# Mutating a minibinder against beta-hydroxyacyl-ACP dehydratase

The target is beta-hydroxyacyl-ACP dehydratase from Pseudomonadota, an enzyme of bacterial fatty acid synthesis. The site combines the edge of a beta sheet, a neighbouring helix and nearby loops.

Target sequence: MHPILLPVAVDHPAFAGHFPGTPIVPGVVLLDEALHAIAAARGLSLRGCLLNSVKFLHPVTPGVAVSVVHEAMPNGSIRFDILADTRKIASGSVFLPDAS

Starting binder, 71 residues: ENWEIIFWITPKIRIELTSENNSDKLVKKAARELVKLEVKQAGGEGISKENFQLAFEKMYKALKDLIKKEA

Backbone model:
């Protein structure tokens, strides 16, 4: 699947306090945007999702372009990587029950 | 609605939030561990208690919002 650009606002209210002088995008904000992008791209609902093995690997500053790549697995889950340029910044898998 | 979120913050720290186990105390624990990871990744050893608390509050809200969307 082609990478999907994530719409993370540079002035997102969660950035306050993360951290003065060293701004980073909170990992949960990136995860939230990635899940919505995956669900939208696949025409699925996030309702009742089983989100598994979430790892936050590298911080990213506000304003840096971030995307998600996602792949359906044989067991029905969707494996995903969140990328800044070519660098993997987070990863995980999600199972969306409405896909069944 | 049955939902589940499993964070593997480190190989030793696994936090599971589910539709049946998502008490405020557990969500706060998850938020704290996630902020601790972010501080490490940012190289921000020595972050003030005030800045940590603010980051925690924002992470807690982000987690609550994520959970609300799954419910």
């Amino acid at each position: 699947m082609h990478p999907i650009l994530l719409p993370v606002a540079v002035d997102h209210p969660a950035f306050a306090g993360h951290f003065p002088g060293t701004p980073i995008v909170p990992g949960v904000v990136l995860l939230d945007e990635a899940l919505h992008a995956i669900a939208a791209a696949r025409g699925l609902s996030l309702r009742g999702c089983l989100l598994n093995s979430v790892k936050f690997l590298h911080p990213v500053t506000p304003g840096v372009a971030v995307s998600v790549v996602h792949e359906a697995m044989p067991n029905g889950s969707i494996r995903f990587d969140i990328l800044a340029d070519t660098r993997k910044i987070a990863s995980g898998s999600v199972f969306l029950p409405d896909a069944s | 609605e049955n939902w589940e979120i499993i964070f593997w913050i480190t190989p030793k720290i696994r936090i599971e939030l589910t539709s049946e186990n998502n008490s405020d105390k557990l969500v706060k624990k998850a938020a704290r561990e996630l902020v601790k990871l972010e501080v490490k990744q940012a190289g921000g050893e020595g972050i003030s208690k005030e800045n940590f608390q603010l980051a925690f509050e924002k992470m807690y809200k982000a987690l609550k919002d994520l959970i609300k969307k799954e419910a």

The binder's first strand pairs with the target between Cys49 and Val54. Its first two helices meet the target loop around His18 and Phe19, and the second also lies against the target helix carrying Val28 and Asp32.

All structures and effects on binding described here are computed, not measured. Each step makes one mutation in the reference, the best design so far.

## Step 1: Asn51

Is binding tighter or looser after changing asparagine 51 to phenylalanine?

Looser, by prediction. Asn51, in the binder's second helix, rests against target Pro20. The variant cannot be placed on the target with confidence, so its contacts are unknown, though a bulky ring may fit poorly beside this loop. Asparagine stays.

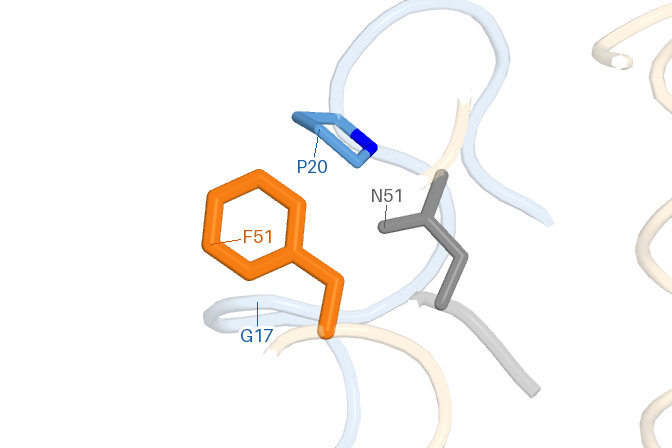
Asparagine 51 to phenylalanine, with the old side chain in gray, the new one in orange, and target Gly17 and Pro20 in blue. Here and below, any dashes link polar atoms that lie close in one sampled model; the text counts only contacts that most of the models share.

## Step 2: Ile47

Does isoleucine 47 to methionine push affinity up or down?

Predicted affinity goes down, so isoleucine is kept. Ile47 reaches from a binder loop to the ring of target Phe19, while the methionine variant has no reliable modelled position. Both side chains are hydrophobic, which suggests that isoleucine's compact, branched shape matters here.

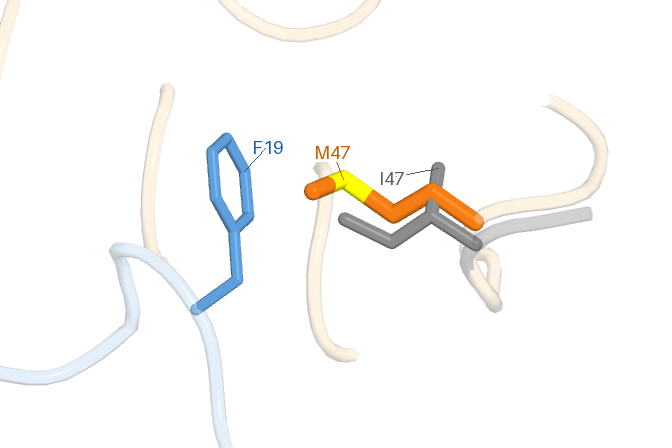
Isoleucine 47 to methionine, laid onto the earlier design's pose beside target Phe19.

## Step 3: Glu4

How does the glutamate 4 to methionine variant bind compared with the reference?

It is expected to bind about as well. In the binder's first strand, either residue lies against target Leu50 and forms backbone hydrogen bonds with target Cys49 and Leu51. Those bonds do not involve the side chain, which probably explains the tolerance. The reference keeps glutamate.

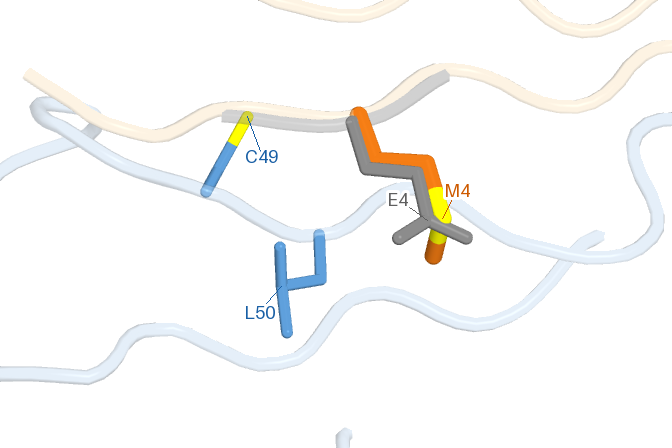
Glutamate 4 to methionine, with target Cys49 and Leu50.

## Step 4: Leu66

What does leucine 66 to tyrosine do to recognition of the target?

Modelled recognition suffers, and leucine remains. Leu66, in the binder's second helix, nestles against Val28 and Asp32 of the target helix. No trustworthy complex emerges with tyrosine. Its longer, rigid ring and polar tip may be hard to accommodate where the helices meet.

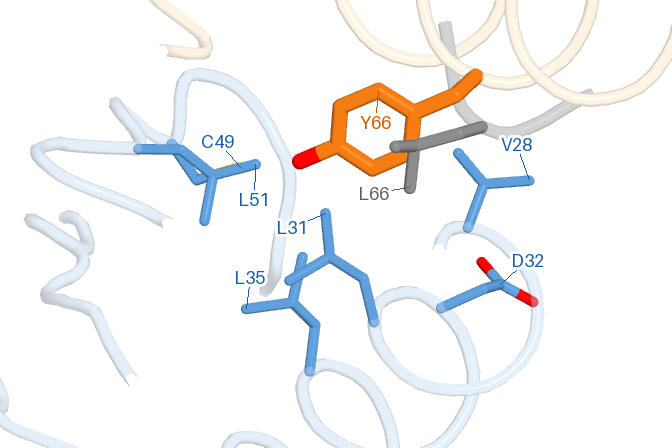
Leucine 66 to tyrosine, with target Val28, Leu31, Asp32 and Leu35.

## Step 5: Glu38

Tighter or looser binding after glutamate 38 to lysine?

Looser, in the computation. From the binder's first helix, Glu38 hydrogen bonds to target His18 and the backbone of Gly27, and touches target Phe19 and Ile24. How the lysine variant would sit is uncertain. Lysine reverses the charge and donates hydrogen bonds where glutamate accepts them, so it probably cannot serve the same partners. The mutation is dropped.

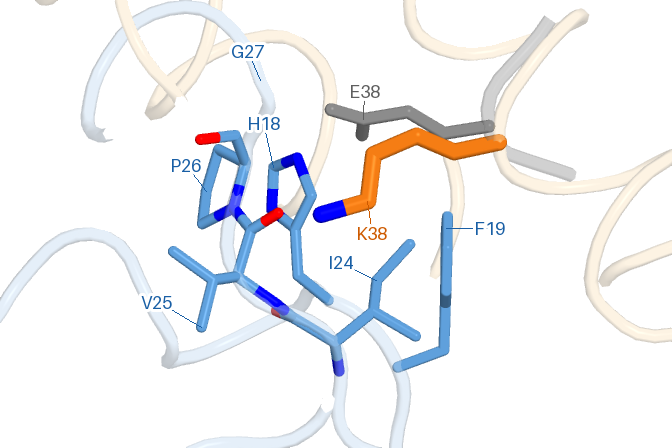
Glutamate 38 to lysine, laid onto the earlier design's pose near target His18, Phe19, Ile24 and Gly27.

## Step 6: Glu70

Would you expect glutamate 70 to phenylalanine to move affinity up or down?

Up, by a large predicted margin. Near the end of the binder's second helix, Glu70 contacts only target Cys49. Phe70 keeps that contact, reaches target Leu35 and forms a backbone hydrogen bond with target Gly48. The ring plausibly covers a hydrophobic patch that suits a carboxylate poorly.

Nearby, binder Lys69 trades target His36 for Leu46, and binder Ala71 gains a backbone hydrogen bond to target Arg47. Further off, binder Glu38 settles against target His18, while binder Phe7 loses target Leu31. This variant becomes the reference.

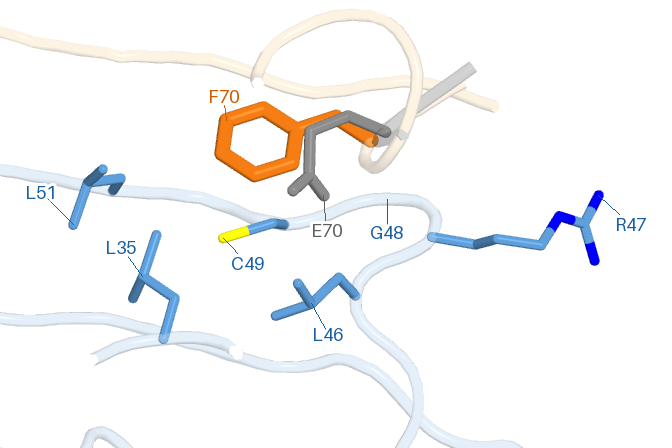
Glutamate 70 to phenylalanine, with target Leu35, Leu46, Arg47, Gly48 and Cys49.

## Step 7: Phe7

How does the phenylalanine 7 to serine variant compare with the new reference?

It is predicted to bind far more weakly. Phe7 projects from the binder's first strand onto target Val54 and Phe56. Serine yields no dependable bound arrangement, and its small polar side chain would presumably leave that hydrophobic surface uncovered. Phenylalanine is retained.

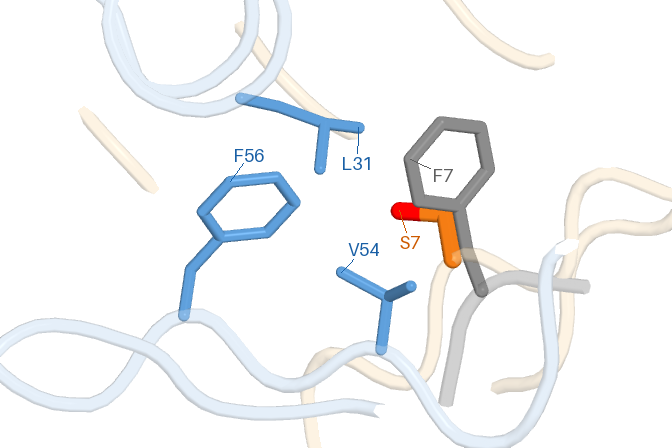
Phenylalanine 7 to serine, with target Leu31, Val54 and Phe56.

## Step 8: Leu54

Could you explain how leucine 54 to lysine affects recognition?

Computed recognition looks essentially the same. Leu54, in the binder's second helix, lies against target Ala16 and Gly17, whereas lysine only grazes Gly17. Giving up this packing has little apparent cost, suggesting that it contributes little. The reference keeps leucine.

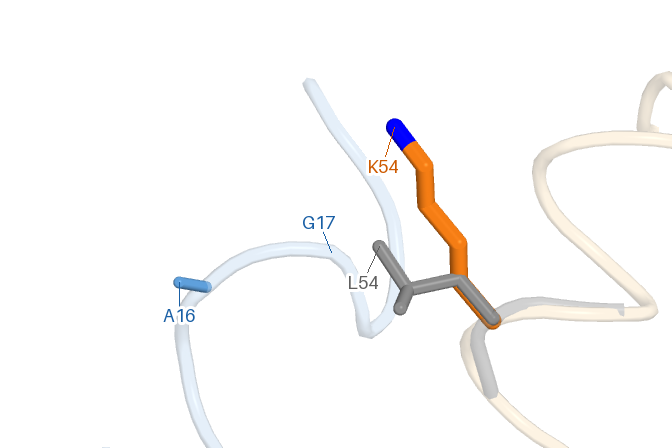
Leucine 54 to lysine, with target Ala16 and Gly17.

## Step 9: Lys58

Does lysine 58 to valine make binding tighter or looser?

Tighter, as modelled. Lys58, in the binder's second helix, touches target Ala14. Valine holds that contact and also meets target His18. A short hydrophobic side chain may sit more comfortably against this surface than a long charged one. Val58 joins Phe70 in the reference.

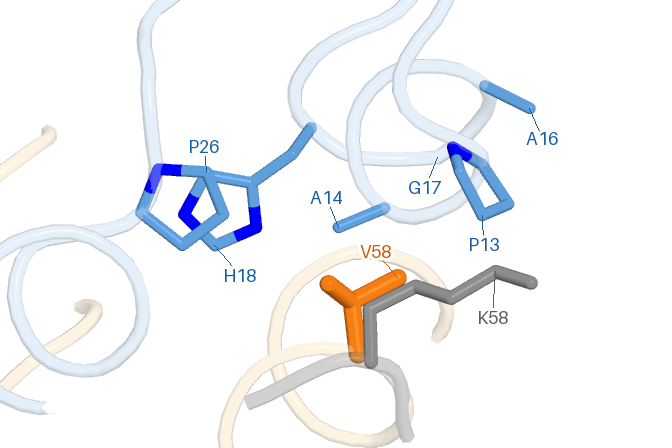
Lysine 58 to valine, with target Ala14, Gly17, His18 and Pro26.

## Step 10: Glu38

Which way does glutamate 38 to isoleucine push affinity?

Down, the prediction says. Isoleucine still rests on target His18 and Phe19 from the binder's first helix, and adds target Ile24, but the hydrogen bonds to His18 and the Gly27 backbone disappear. Together with the lysine result, this suggests that the site wants a hydrogen bond acceptor and that extra packing is no substitute. Glutamate stays.

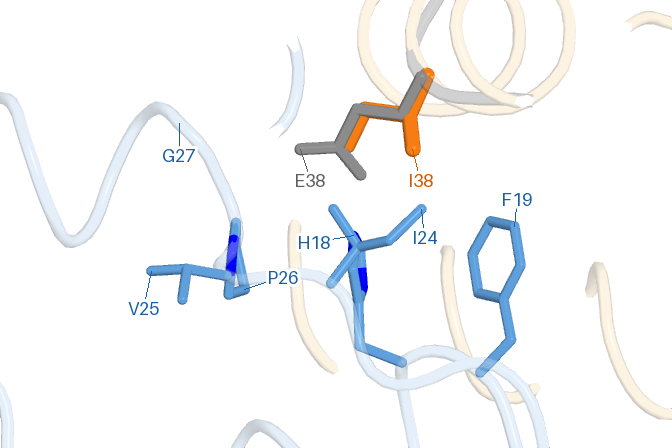
Glutamate 38 to isoleucine, with target His18, Phe19, Ile24 and Gly27.

## Step 11: Phe70

Compared with the reference, how does the phenylalanine 70 to aspartate variant bind?

Far more weakly, by prediction. At the end of the binder's second helix, aspartate preserves the backbone hydrogen bond with target Gly48 and the contact with Cys49, but loses Leu35. Binder Leu63 gains a contact with target Val28. Since the backbone bond survives, phenylalanine's advantage over both acidic residues probably comes from its hydrophobic ring. Phe70 is kept.

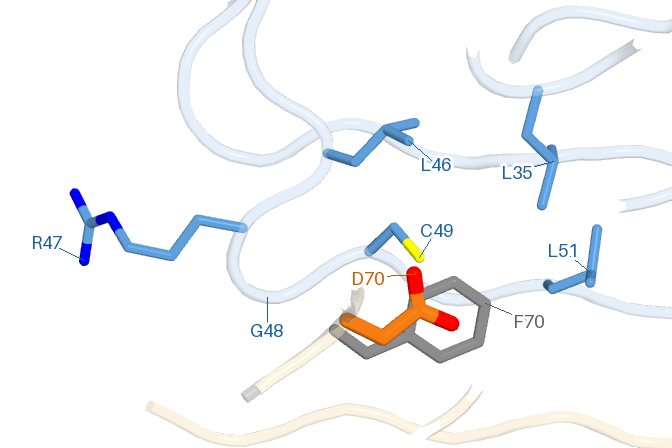
Phenylalanine 70 to aspartate, with target Leu35, Gly48 and Cys49.

## Step 12: Gln41

What effect does glutamine 41 to glutamate have on recognition?

Recognition is expected to suffer. Gln41, in the binder's first helix, hydrogen bonds to the backbone of target Phe56 and leans on Pro59. Glutamate retains only the proline contact. The likely reason is that glutamine's amide can donate a hydrogen bond to a backbone carbonyl, while the similarly shaped carboxylate cannot. Glutamine remains.

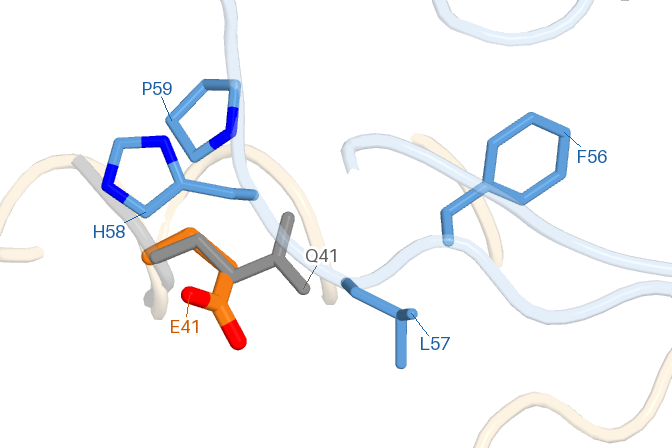
Glutamine 41 to glutamate, with target Phe56, Leu57, His58 and Pro59.

## Step 13: Ile5

Tighter or looser after isoleucine 5 to leucine?

Computed binding is looser, so isoleucine stays. Both isomers contact target Leu51 from the binder's first strand, and the variant even brings binder Phe7 onto target Leu31 and binder Leu63 onto target Val28. The contacts do not explain the result. Isoleucine's greater preference for beta strands is one possible cause.

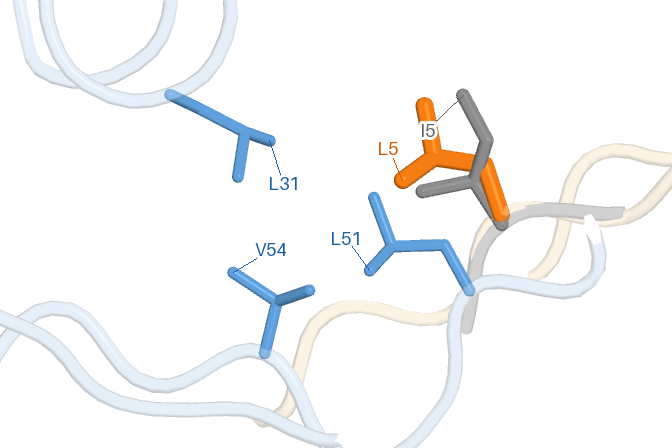
Isoleucine 5 to leucine, with target Leu31, Leu51 and Val54.

## Step 14: Glu1

In your view, does glutamate 1 to serine send affinity up or down?

Predicted affinity goes up. At the binder's amino terminus, Glu1 lies against target Arg47 and forms a salt bridge with it, while serine merely brushes target Arg47 and Gly48. The contacts offer no clear reason for the gain, but the salt bridge appears dispensable. Ser1 is carried forward with Val58 and Phe70.

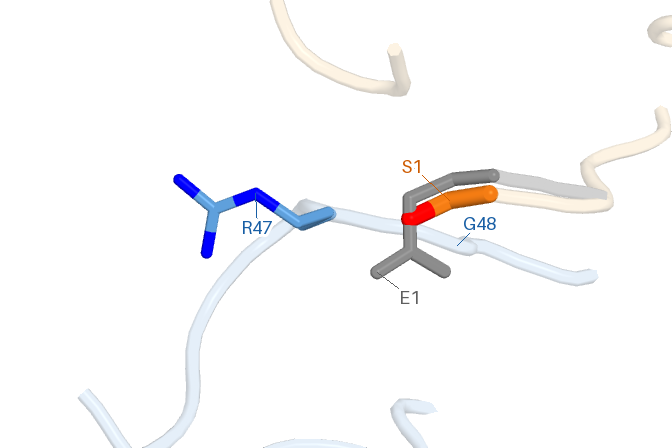
Glutamate 1 to serine, with target Arg47 and Gly48.

## Step 15: Leu66

How does the leucine 66 to asparagine variant bind relative to this reference?

Its modelled binding is far weaker. From the binder's second helix, Leu66 now contacts target Leu31 as well as Val28 and Asp32. With asparagine, the binder's placement is unreliable. A polar amide probably suits this largely hydrophobic spot badly, and the tyrosine result suggests that shape matters too. Leucine is retained.

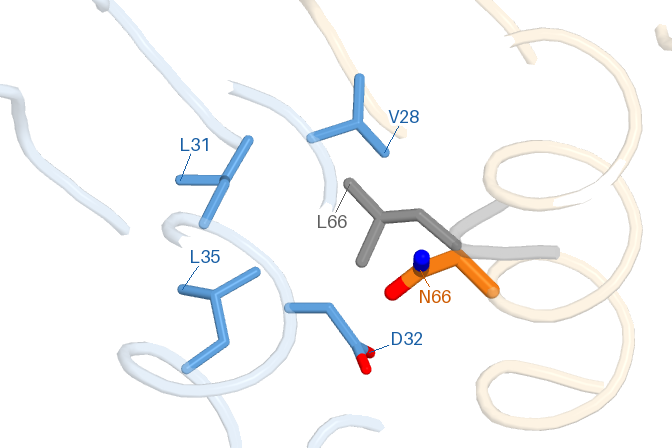
Leucine 66 to asparagine, with target Val28, Leu31, Asp32 and Leu35.

## Step 16: Trp8

Can you help me understand what tryptophan 8 to aspartate does to recognition?

Predicted recognition declines. Trp8, in the binder's first strand, lies across target Ser53 and Lys55 and makes a backbone hydrogen bond with Val54. Aspartate keeps that bond and the Lys55 contact, adding a salt bridge there, but loses Ser53. The charge pair seems not to repay the loss of the broad indole surface, and tryptophan stays.

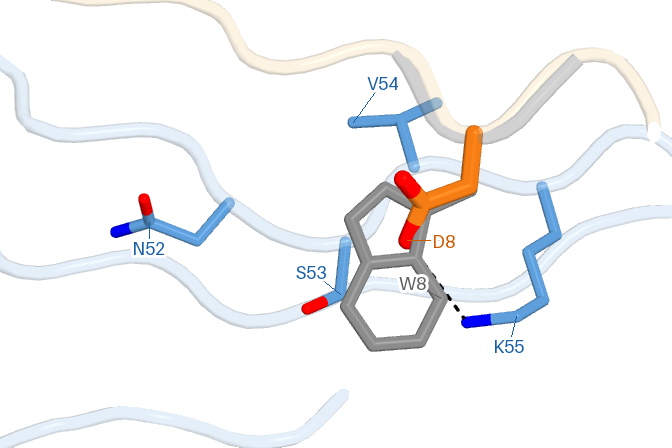
Tryptophan 8 to aspartate, with target Asn52, Ser53, Val54 and Lys55.

## Step 17: Phe7

Is binding tighter or looser after changing phenylalanine 7 to leucine?

Looser, as computed. Leucine still reaches target Val54 from the binder's strand, but misses Phe56. Elsewhere, binder Phe70 gains target Leu51 and binder Leu54 loses target Gly17. The setback is smaller than serine's, suggesting that hydrophobic character does part of the job and the aromatic ring adds more. Phe7 remains.

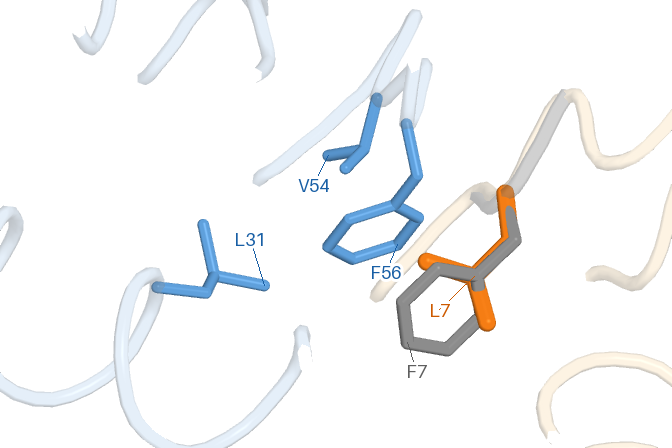
Phenylalanine 7 to leucine, with target Leu31, Val54 and Phe56.

## Step 18: Gly44

Does glycine 44 to leucine raise or lower affinity?

Neither, it seems from the prediction. Gly44, in a binder loop, has no consistent contact with the target, whereas leucine meets target Phe19 and Thr22. Binder Val58 also gains target Gly17, but binder Glu38 and Met59 lose their packing against target His18, and binder Ala55 loses its backbone hydrogen bond to it. The gains and losses may cancel. Glycine is kept.

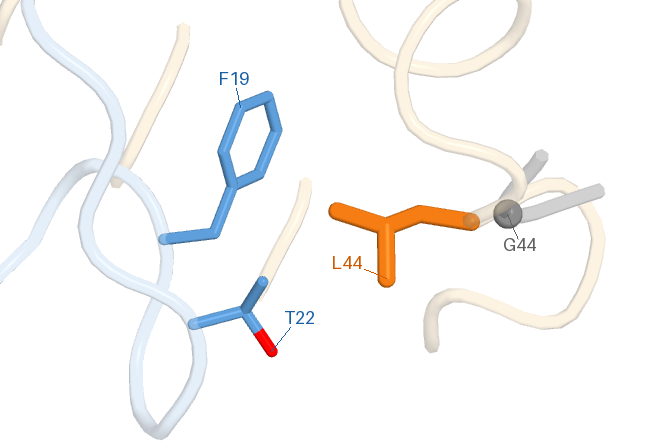
Glycine 44 to leucine, with target Phe19 and Thr22.

## Which design ranks highest?

The best design is the reference from step 14, which carries glutamate 1 to serine, lysine 58 to valine and glutamate 70 to phenylalanine. It is predicted to bind far better than the start, and its interface is modelled with confidence.

Final sequence: SNWEIIFWITPKIRIELTSENNSDKLVKKAARELVKLEVKQAGGEGISKENFQLAFEVMYKALKDLIKKFA

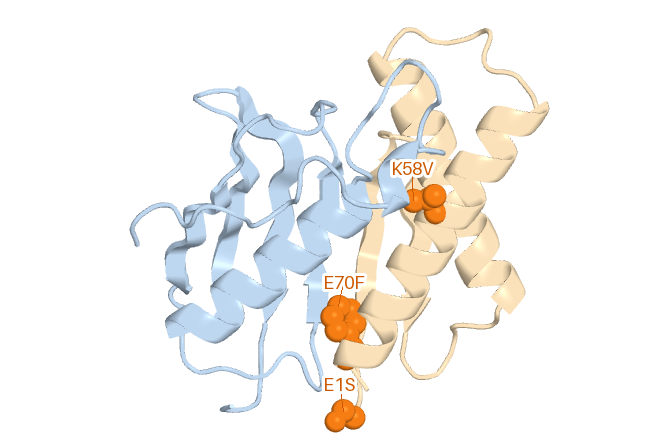
The whole final complex, with the target in pale blue, the binder in pale orange and the side chains that differ from the start as orange spheres.

## What does this target want from a binder?

Along the target's sheet edge, the predictions favor a binder strand paired through its backbone, with branched Ile5 on target Leu51, aromatic Phe7 on target Val54 and Phe56, and broad Trp8 over target Ser53 and Lys55. Against the target helix, they favor a medium aliphatic side chain at binder position 66 and a hydrophobic ring at position 70 that reaches target Leu35.

Around target Ala14 to Pro20, they prefer compact hydrophobic residues at binder positions 47 and 58, and asparagine over phenylalanine at 51. Specific polar groups also appear to count: binder Glu38 as an acceptor for target His18 and Gly27, and binder Gln41 as a donor to the backbone of target Phe56. Binder positions 4, 44 and 54 tolerate the mutations tried, and position 1 does better with serine than glutamate.

Above all, the predictions argue against small polar or acidic residues at binder positions 7, 66 and 70. They also disfavor trading the hydrogen bonds of Glu38 for extra packing, or the aromatic surface of Trp8 for a salt bridge.